# Side-chain changes in a minibinder against calmodulin

Target, calmodulin: MSSNQYDSQASTNYKEAFALFDKRGNGRVTVDSLGDLLRACGQNPTLSEIKDLEQNAGSEFDFETFQRILNRPGGFRDPGEPEEYCRGFQVFDKDMTGFIGVGQIKYILTNLGEKMSEDEVDELLKAVDTSSGQVNYTDLVRTILAN

Starting binder: SKSMRKKGVSAISFNADIVRKLKGKTVDEQKKILEGFVKKHPDQKILIGATLLGVLAMEKGIKDKKELVSQLDNYKSVFDEKDKKEIEKVVEKQ

Folding the sequences together gives this model.
């Protein structure tokens, strides 16, 4: 089978996925479905990426707009490894100890992305050792990704 | 638990995105990238700045905290003196 056959089948599959999310039947998908639609098409965007893409897509989008988003540079990549997420914390670990302070963790988690509440962070932190006032951020990342 | 996982993933993904986009860039390129992040997420400006300093510390091997914070002087179009003081608080250890 030729690569053109596989590319045609992939394009047909994307249009079919788009149609399933087009709840009104009007050729448009609401922006709040963009993340789920991208994932249905084999992408694994972070929630931060989805938020950025939503801001550029308007309140709803057509298939041509979706196809442009789908084919963006870096759209089809593997999900982040735990080490990739750890690099975001490593920048605060200047001595490369593997730990950052509980207060710093709470500040980060309550102020970035979809912002956790303090109660949500406290519940999350029950699953990791905080007795020293510091948190092993590799363990934290694994905990977040496992639940 | 699902909501907590999504929010946790959102936070660590956002920070990882900042690091990835700033690494290996010139100051002028970084300013444009930072302006974009701050415009879209103005309430996260201080943490975006702290992440910048972490990237600079890693790339330039800066260990001295005051020298690190002084790097913000190259980014005054994005972070003013009030921001610099707040960012300094974030990069300090407990």
């Amino acid at each position: 089978m030729s690569s053109n056959q596989y590319d045609s089948q992939a394009s047909t599959n994307y249009k079919e996925a788009f149609a399933l999310f087009d709840k009104r039947g009007n050729g448009r998908v609401t922006v709040d479905s963009l993340g789920d639609l991208l994932r249905a098409c084999g992408q694994n965007p972070t929630l931060s990426e989805i938020k950025d893409l939503e801001q550029n897509a308007g309140s709803e989008f057509d298939f041509e707009t979706f196809q442009r988003i789908l084919n963006r540079p870096g759209g089809f990549r593997d999900p982040g490894e735990p080490e990739e997420y750890c690099r975001g914390f490593q920048v605060f670990d200047k001595d490369m100890t593997g730990f950052i302070g509980v207060g710093q963790i709470k500040y980060i988690l309550t102020n970035l992305g979809e912002k956790m509440s303090e109660d949500e962070v406290d519940e999350l932190l029950k699953a990791v050792d905080t007795s020293s006032g510091q948190v092993n951020y590799t363990d934290l990342v694994r905990t977040i990704l496992a639940n | 638990s699902k909501s907590m996982r999504k929010k946790g993933v959102s936070a660590i993904s956002f920070n990882a995105d900042i690091v990835r986009k700033l690494k290996g860039k010139t100051v002028d390129e970084q300013k444009k990238i930072l302006e974009g992040f701050v415009k879209k997420h103005p309430d996260q400006k201080i943490l975006i700045g702290a992440t910048l300093l972490g990237v600079l510390a890693m790339e330039k091997g800066i260990k001295d905290k005051k020298e690190l914070v002084s790097q913000l002087d190259n980014y005054k179009s994005v972070f003013d003196e009030k921001d610099k003081k707040e960012i300094e608080k974030v990069v300090e250890k407990q």

All structures and changes in binding described here are computed predictions, not measurements.

## Design 1: K63→R

Up, down or flat: where does predicted binding go after K63→R in the starting binder?

Result: Flat. Binder K63 sits in a loop and only grazes target K94. Arginine keeps the positive charge and also brushes target M96, but remains at the fringe of the interface. Some contacts elsewhere form as others disappear. The starting binder remains the working design.

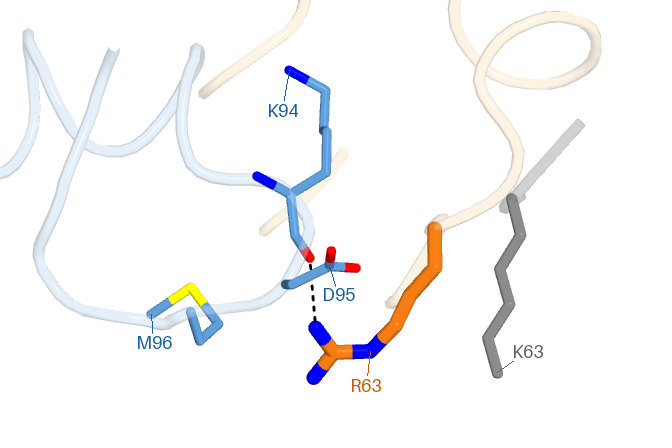
Binder change K63→R, with the old side chain in gray, the new one in orange and target residues K94, D95 and M96 in blue. Dashes in these pictures mark polar contacts in a single prediction; the text follows the consensus of the predictions, so the two can differ.

## Design 2: A50→Y

Does A50→Y help or hurt predicted binding?

Result: It helps greatly. In binder helix 3, A50 hardly reaches target F92. Tyrosine packs against target F92 and Y107 and hydrogen-bonds to target Q104. Binder A16, V19 and T51 also gain packing against target Y85, G88 and F92, respectively. The larger side chain probably covers an aromatic surface that alanine leaves unused. A50→Y enters the working design.

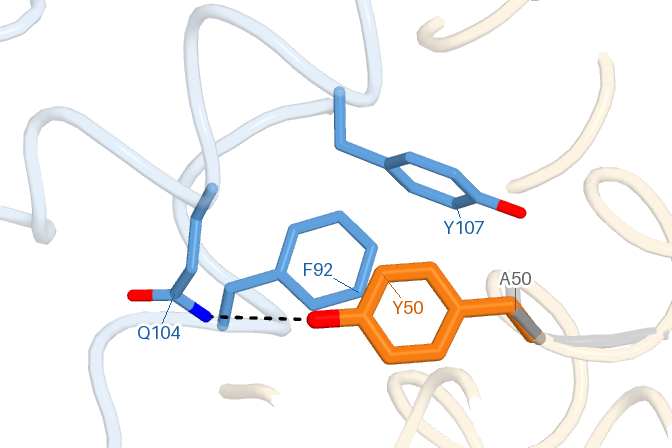
A50→Y beside target F92, Q104 and Y107, with the old binder laid onto the new pose.

## Design 3: I12→M

Does I12→M raise, lower or preserve predicted binding to the target?

Result: It raises it. Binder position 12, in helix 1, faces a hydrophobic pocket formed by target Y85, F89, V141 and I144. Methionine touches the same residues as isoleucine, so the gain may come from fit: an unbranched, flexible chain can adapt to the pocket's shape. Elsewhere, the backbone of binder S1 gains a hydrogen bond to target N147, while binder A16 leaves target Y85. I12→M is carried forward.

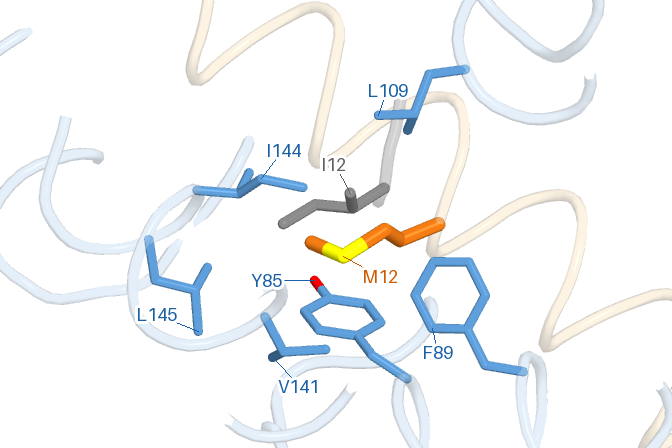
I12→M among target Y85, F89, V141 and I144.

## Design 4: A11→K

If the bar is predicted binding at least as good as the working design's, does A11→K clear it?

Result: No, it falls far short. Binder A11, in helix 1, rests against target L109 and L112. Lysine keeps that packing and adds a hydrogen bond to the L112 backbone. However, binder S10 loses its packing and hydrogen bond with target E114, and binder S1 loses its bond to target N147. A long, charged side chain probably fits poorly against these leucines and disturbs its neighbor. A11 stays.

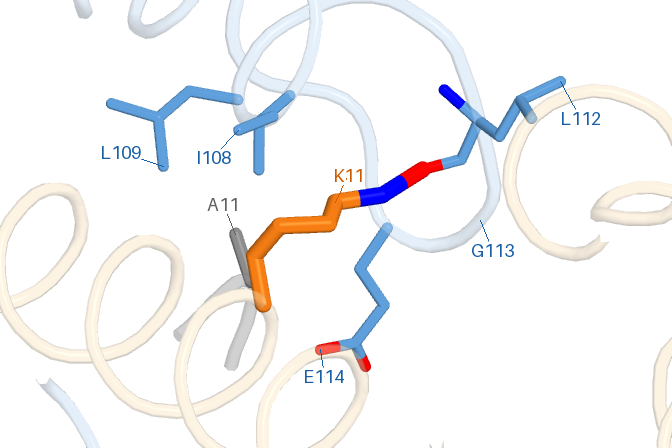
A11→K near target L109, L112 and E114.

## Design 5: K7→W

What does K7→W do to the computed strength of the complex?

Result: It weakens it sharply. Binder K7, in helix 1, lies along target E114, K115 and M116 and forms a salt bridge with target E120. Tryptophan still meets E114 and M116 but gives up K115 and the bridge. New packing elsewhere, including binder K6 against target R39, does not compensate. Losing the charge pair is a likely cause, though the ring's bulk may contribute. The working design keeps K7.

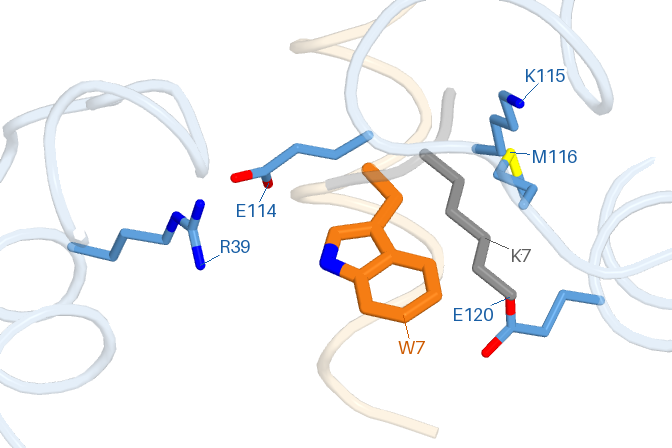
K7→W near target E114, K115, M116 and E120.

## Design 6: M12→W

Briefly, how does M12→W affect predicted binding?

Result: It impairs it severely. Binder M12 occupies the pocket lined by target Y85, F89, V141 and I144. With tryptophan, the binder cannot be placed reliably on the target, so there are no trustworthy new contacts to compare. The rigid double ring may be too large for the pocket. M12 is retained.

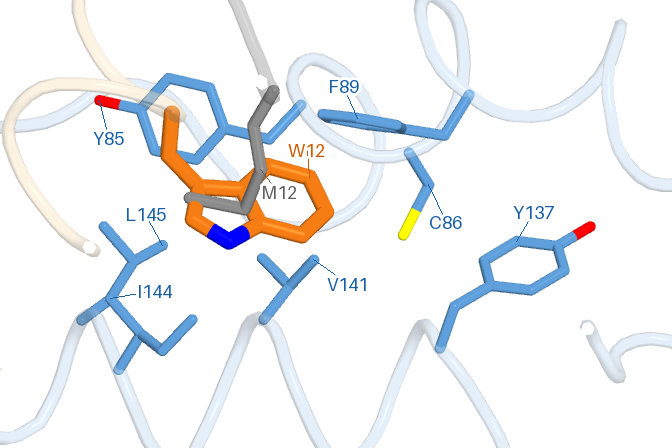
M12→W with target Y85, F89, V141 and I144.

## Design 7: F14→V

Is predicted binding up, down or flat after F14→V?

Result: Flat. Binder F14, in helix 1, leans on target L112, and the much smaller valine does the same. This suggests that the contact does not require an aromatic ring. With no clear gain, the working design is unchanged.

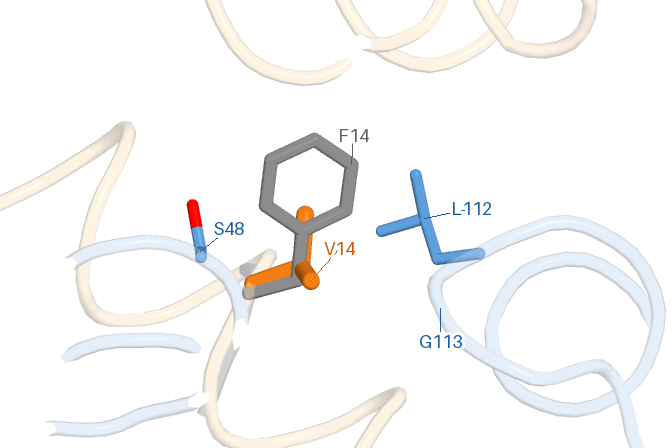
F14→V near target S48, L112 and G113, with the old binder laid onto the new pose.

## Design 8: F14→L

Is F14→L expected to help or hurt binding?

Result: It helps in the prediction. Leucine at binder position 14 packs against target L112, just as phenylalanine does, while binder R5 loses its hydrogen bond to the backbone of target L145. These contacts do not explain the gain. Leucine may simply match the surface better than either the flat ring or the shorter valine. F14→L joins the working design.

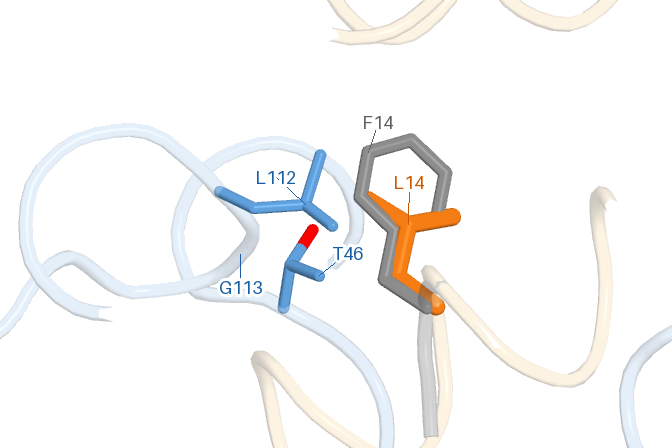
F14→L near target T46, L112 and G113, with the old binder laid onto the new pose.

## Design 9: K2→L

Does K2→L raise, lower or preserve computed binding?

Result: It lowers it. At binder position 2, near the start of helix 1, neither lysine nor leucine holds a lasting contact with the target. Elsewhere, binder R5 trades packing against target L145 for a hydrogen bond to its backbone, and binder H41 meets target L47. These shifts offer no clear explanation for the loss. K2 stays.

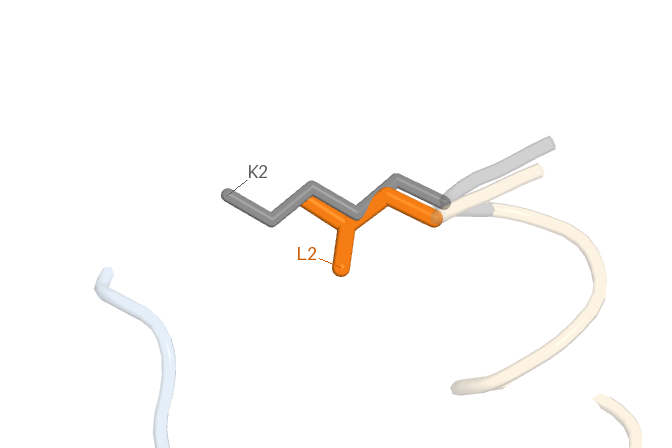
K2→L, with no target residue close enough to be drawn.

## Design 10: M12→V

Is the M12→V variant predicted to bind at least as well as the working design?

Result: No, it falls short. Valine at binder position 12 still touches target Y85 and F89 but no longer reaches target V141 and I144. Binder S13 gains packing against target Y85, and binder S1 loses its hydrogen bond to target N147. Valine seems too short to span the pocket, whereas tryptophan seems too bulky. The working design keeps methionine.

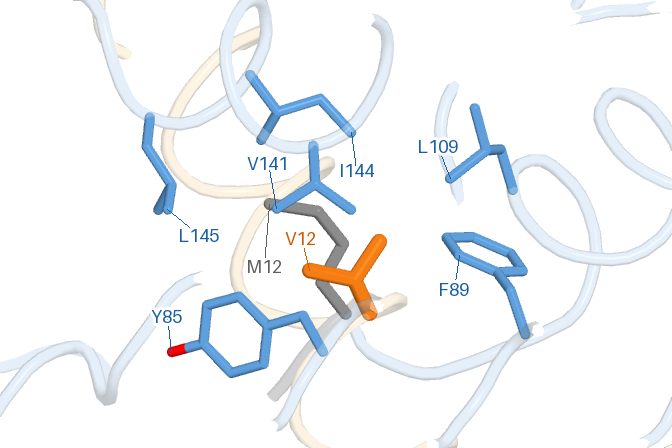
M12→V among target Y85, F89, V141 and I144.

## Design 11: I62→Y

What does I62→Y do to the predicted strength of the complex?

Result: It weakens it. Binder I62 lies in a loop and just skims target K94. Tyrosine packs more fully against that lysine, so the contacts alone do not account for the decline. One possibility is that the binder's own loop accommodates the ring less well than isoleucine. The change is dropped.

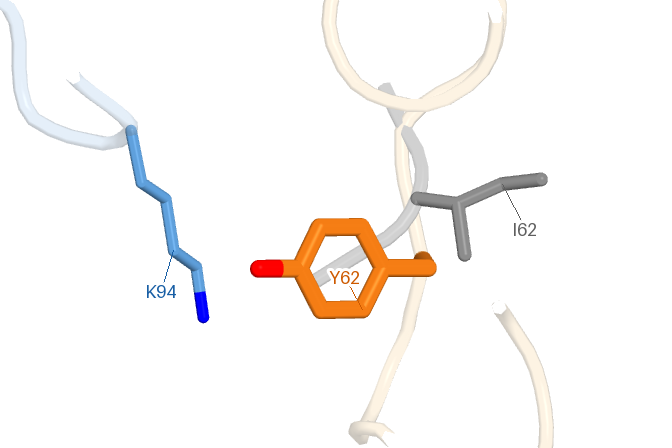
I62→Y beside target K94.

## Design 12: A57→T

In brief, what is the effect of A57→T on computed binding?

Result: No clear effect. Binder A57, in helix 3, makes only glancing contact with target K94, and the larger threonine packs against it. A little more contact with a flexible lysine in a target loop probably contributes little. A57 remains in the working design.

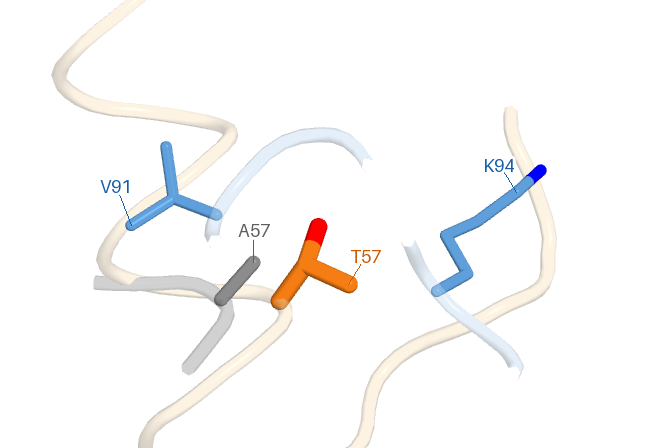
A57→T beside target V91 and K94.

## Design 13: H41→Y

Up, down or flat: how does predicted binding move after H41→Y?

Result: Flat. Binder H41, a loop residue, lightly brushes target S48, while tyrosine finds no consistent partner on the target. Neither ring appears to contribute much to the interface. The working design keeps H41.

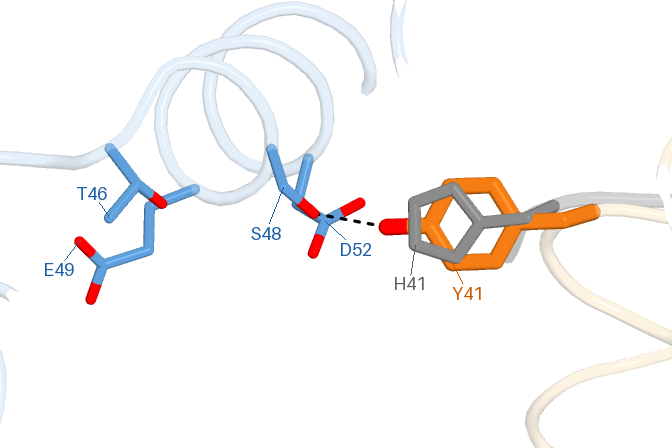
H41→Y near target T46, S48, E49 and D52.

## Design 14: N15→T

Does N15→T help or hurt computed binding?

Result: It hurts. Binder N15, in helix 1, hydrogen-bonds to the backbone of target G88 and rests against target L112. Threonine touches G88 but loses both the bond and the L112 contact, and binder A11 also parts from L112. Asparagine's amide probably has a reach and geometry that the shorter, branched threonine cannot reproduce. N15 stays.

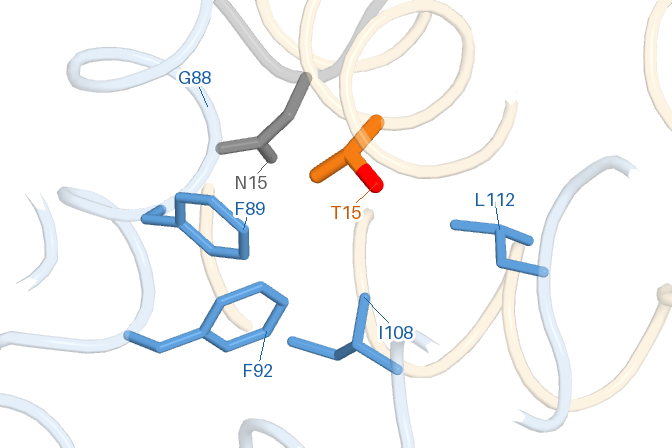
N15→T near target G88, F92, I108 and L112.

## Design 15: L47→A

With the working design's predicted binding as the bar, does the binder change L47→A clear it?

Result: Yes, and surpasses it. Binder L47, in helix 3, packs against target Y107, N111 and L112. Alanine keeps these partners, and its backbone gains a hydrogen bond to Y107. Binder N15 and Y50 now reach target I108, although binder R5 loses contact with target L145. Removing bulk probably lets the helix settle more snugly against the target. L47→A is carried forward.

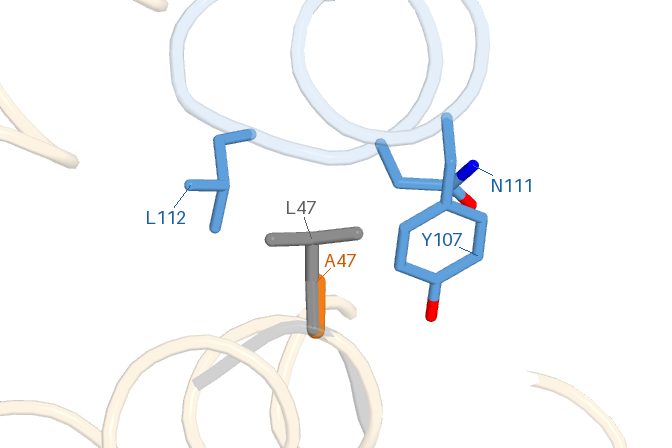
Binder L47→A beside target Y107, N111 and L112, with the old binder laid onto the new pose.

## Design 16: Y50→R

What does Y50→R do to the expected strength of the complex?

Result: Nothing notable. Arginine at binder position 50 keeps tyrosine's packing against target F92 and Y107 but loses the contact with target I108 and the hydrogen bond to target Q104. Its long chain and flat guanidinium group can lie against aromatic rings. Taken with design 2, this suggests that covering those rings matters more than the hydrogen bond. Y50 stays.

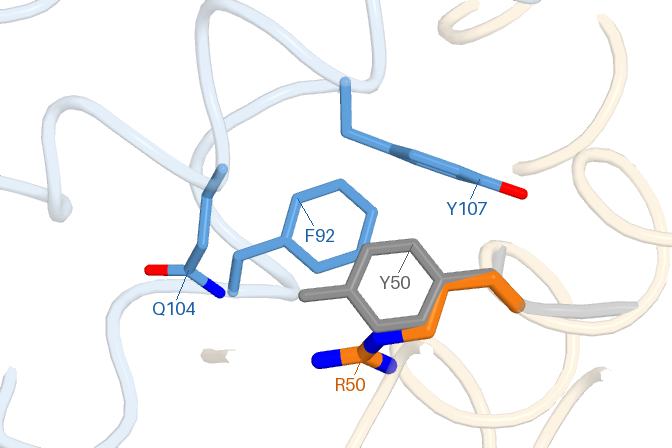
Y50→R beside target F92, Q104 and Y107, with the old binder laid onto the new pose.

## Design 17: R5→Y

Briefly, what does R5→Y mean for predicted binding?

Result: No real effect. Binder R5, in helix 1, touches target N147. Tyrosine keeps that contact and adds target L124 and I144, but hydrogen bonds from binder S1 to target N147 and from binder S13 to target Y85 disappear. The added hydrophobic packing and the lost polar contacts may roughly cancel. R5 is retained.

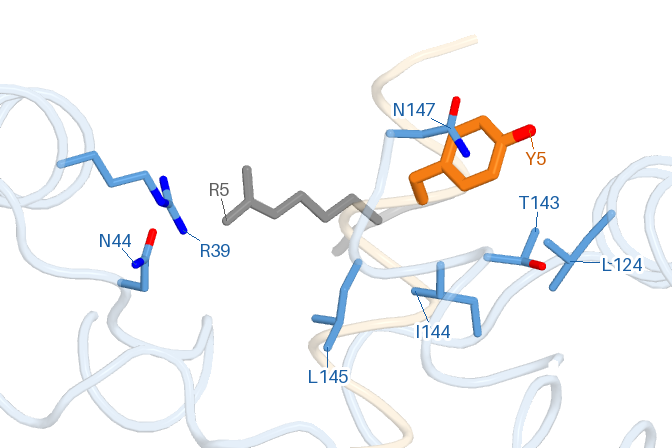
R5→Y near target L124, I144 and N147.

## Design 18: A47→V

After A47→V, is computed binding up, down or flat?

Result: Flat. Like alanine, valine at binder position 47 sits against target Y107, N111 and L112, with its backbone hydrogen-bonded to Y107. The site appears to have room for a small branched side chain, even though the longer leucine suits it less well. The working design keeps A47.

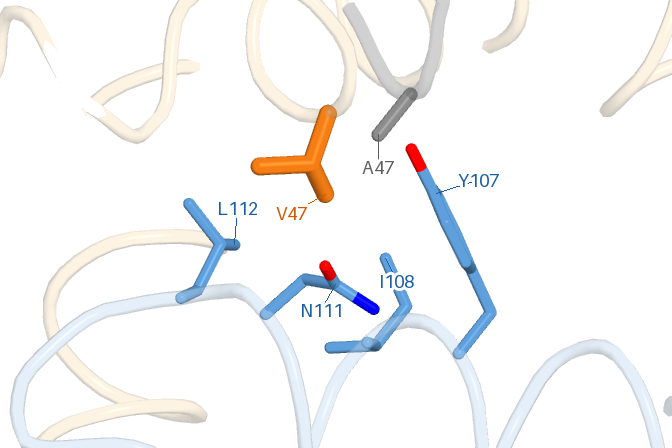
A47→V beside target Y107, I108, N111 and L112.

## The best design overall

Design 15 comes out on top. It carries I12→M + F14→L + L47→A + A50→Y and is predicted to bind far better than the starting binder.

Its sequence: SKSMRKKGVSAMSLNADIVRKLKGKTVDEQKKILEGFVKKHPDQKIAIGYTLLGVLAMEKGIKDKKELVSQLDNYKSVFDEKDKKEIEKVVEKQ

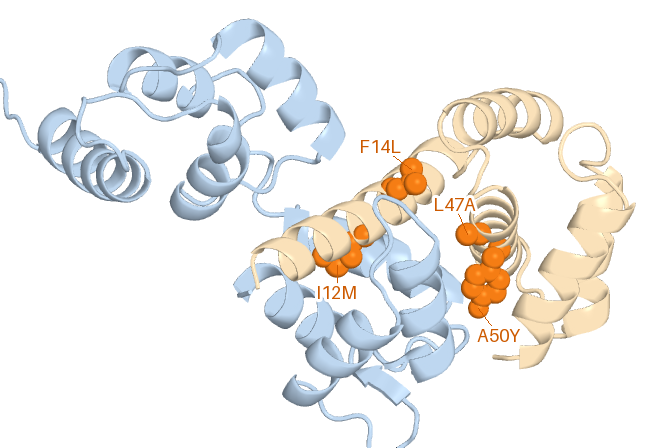
The whole final complex, with the target in pale blue, the binder in pale orange and the side chains that differ from the start as orange spheres.

## What calmodulin wants from a binder

The predictions favor an interface carried by binder helices 1 and 3, with side chains sized to the target's hydrophobic surfaces. On helix 1, flexible methionine is the best residue tried at position 12, where it spans target Y85, F89, V141 and I144. Leucine at position 14 and a small alanine at 11 suit the surface around target L112. Polar partners are favored too: binder K7 pairs with target E120, and binder N15 bonds to the backbone of target G88.

On helix 3, the predictions favor a small residue at position 47, alanine or valine, against target Y107, N111 and L112. Binder position 50 does best with a side chain long enough to cover target F92 and Y107, and tyrosine and arginine serve about equally.

In the binder, the predictions argue most strongly against lysine at 11 and tryptophan at 7 or 12. They also disfavor valine at 12, threonine at 15 and, for less clear reasons, leucine at 2 and tyrosine at 62. Extra contact at the edges, from binder positions 5, 57 or 63, brings no predicted gain.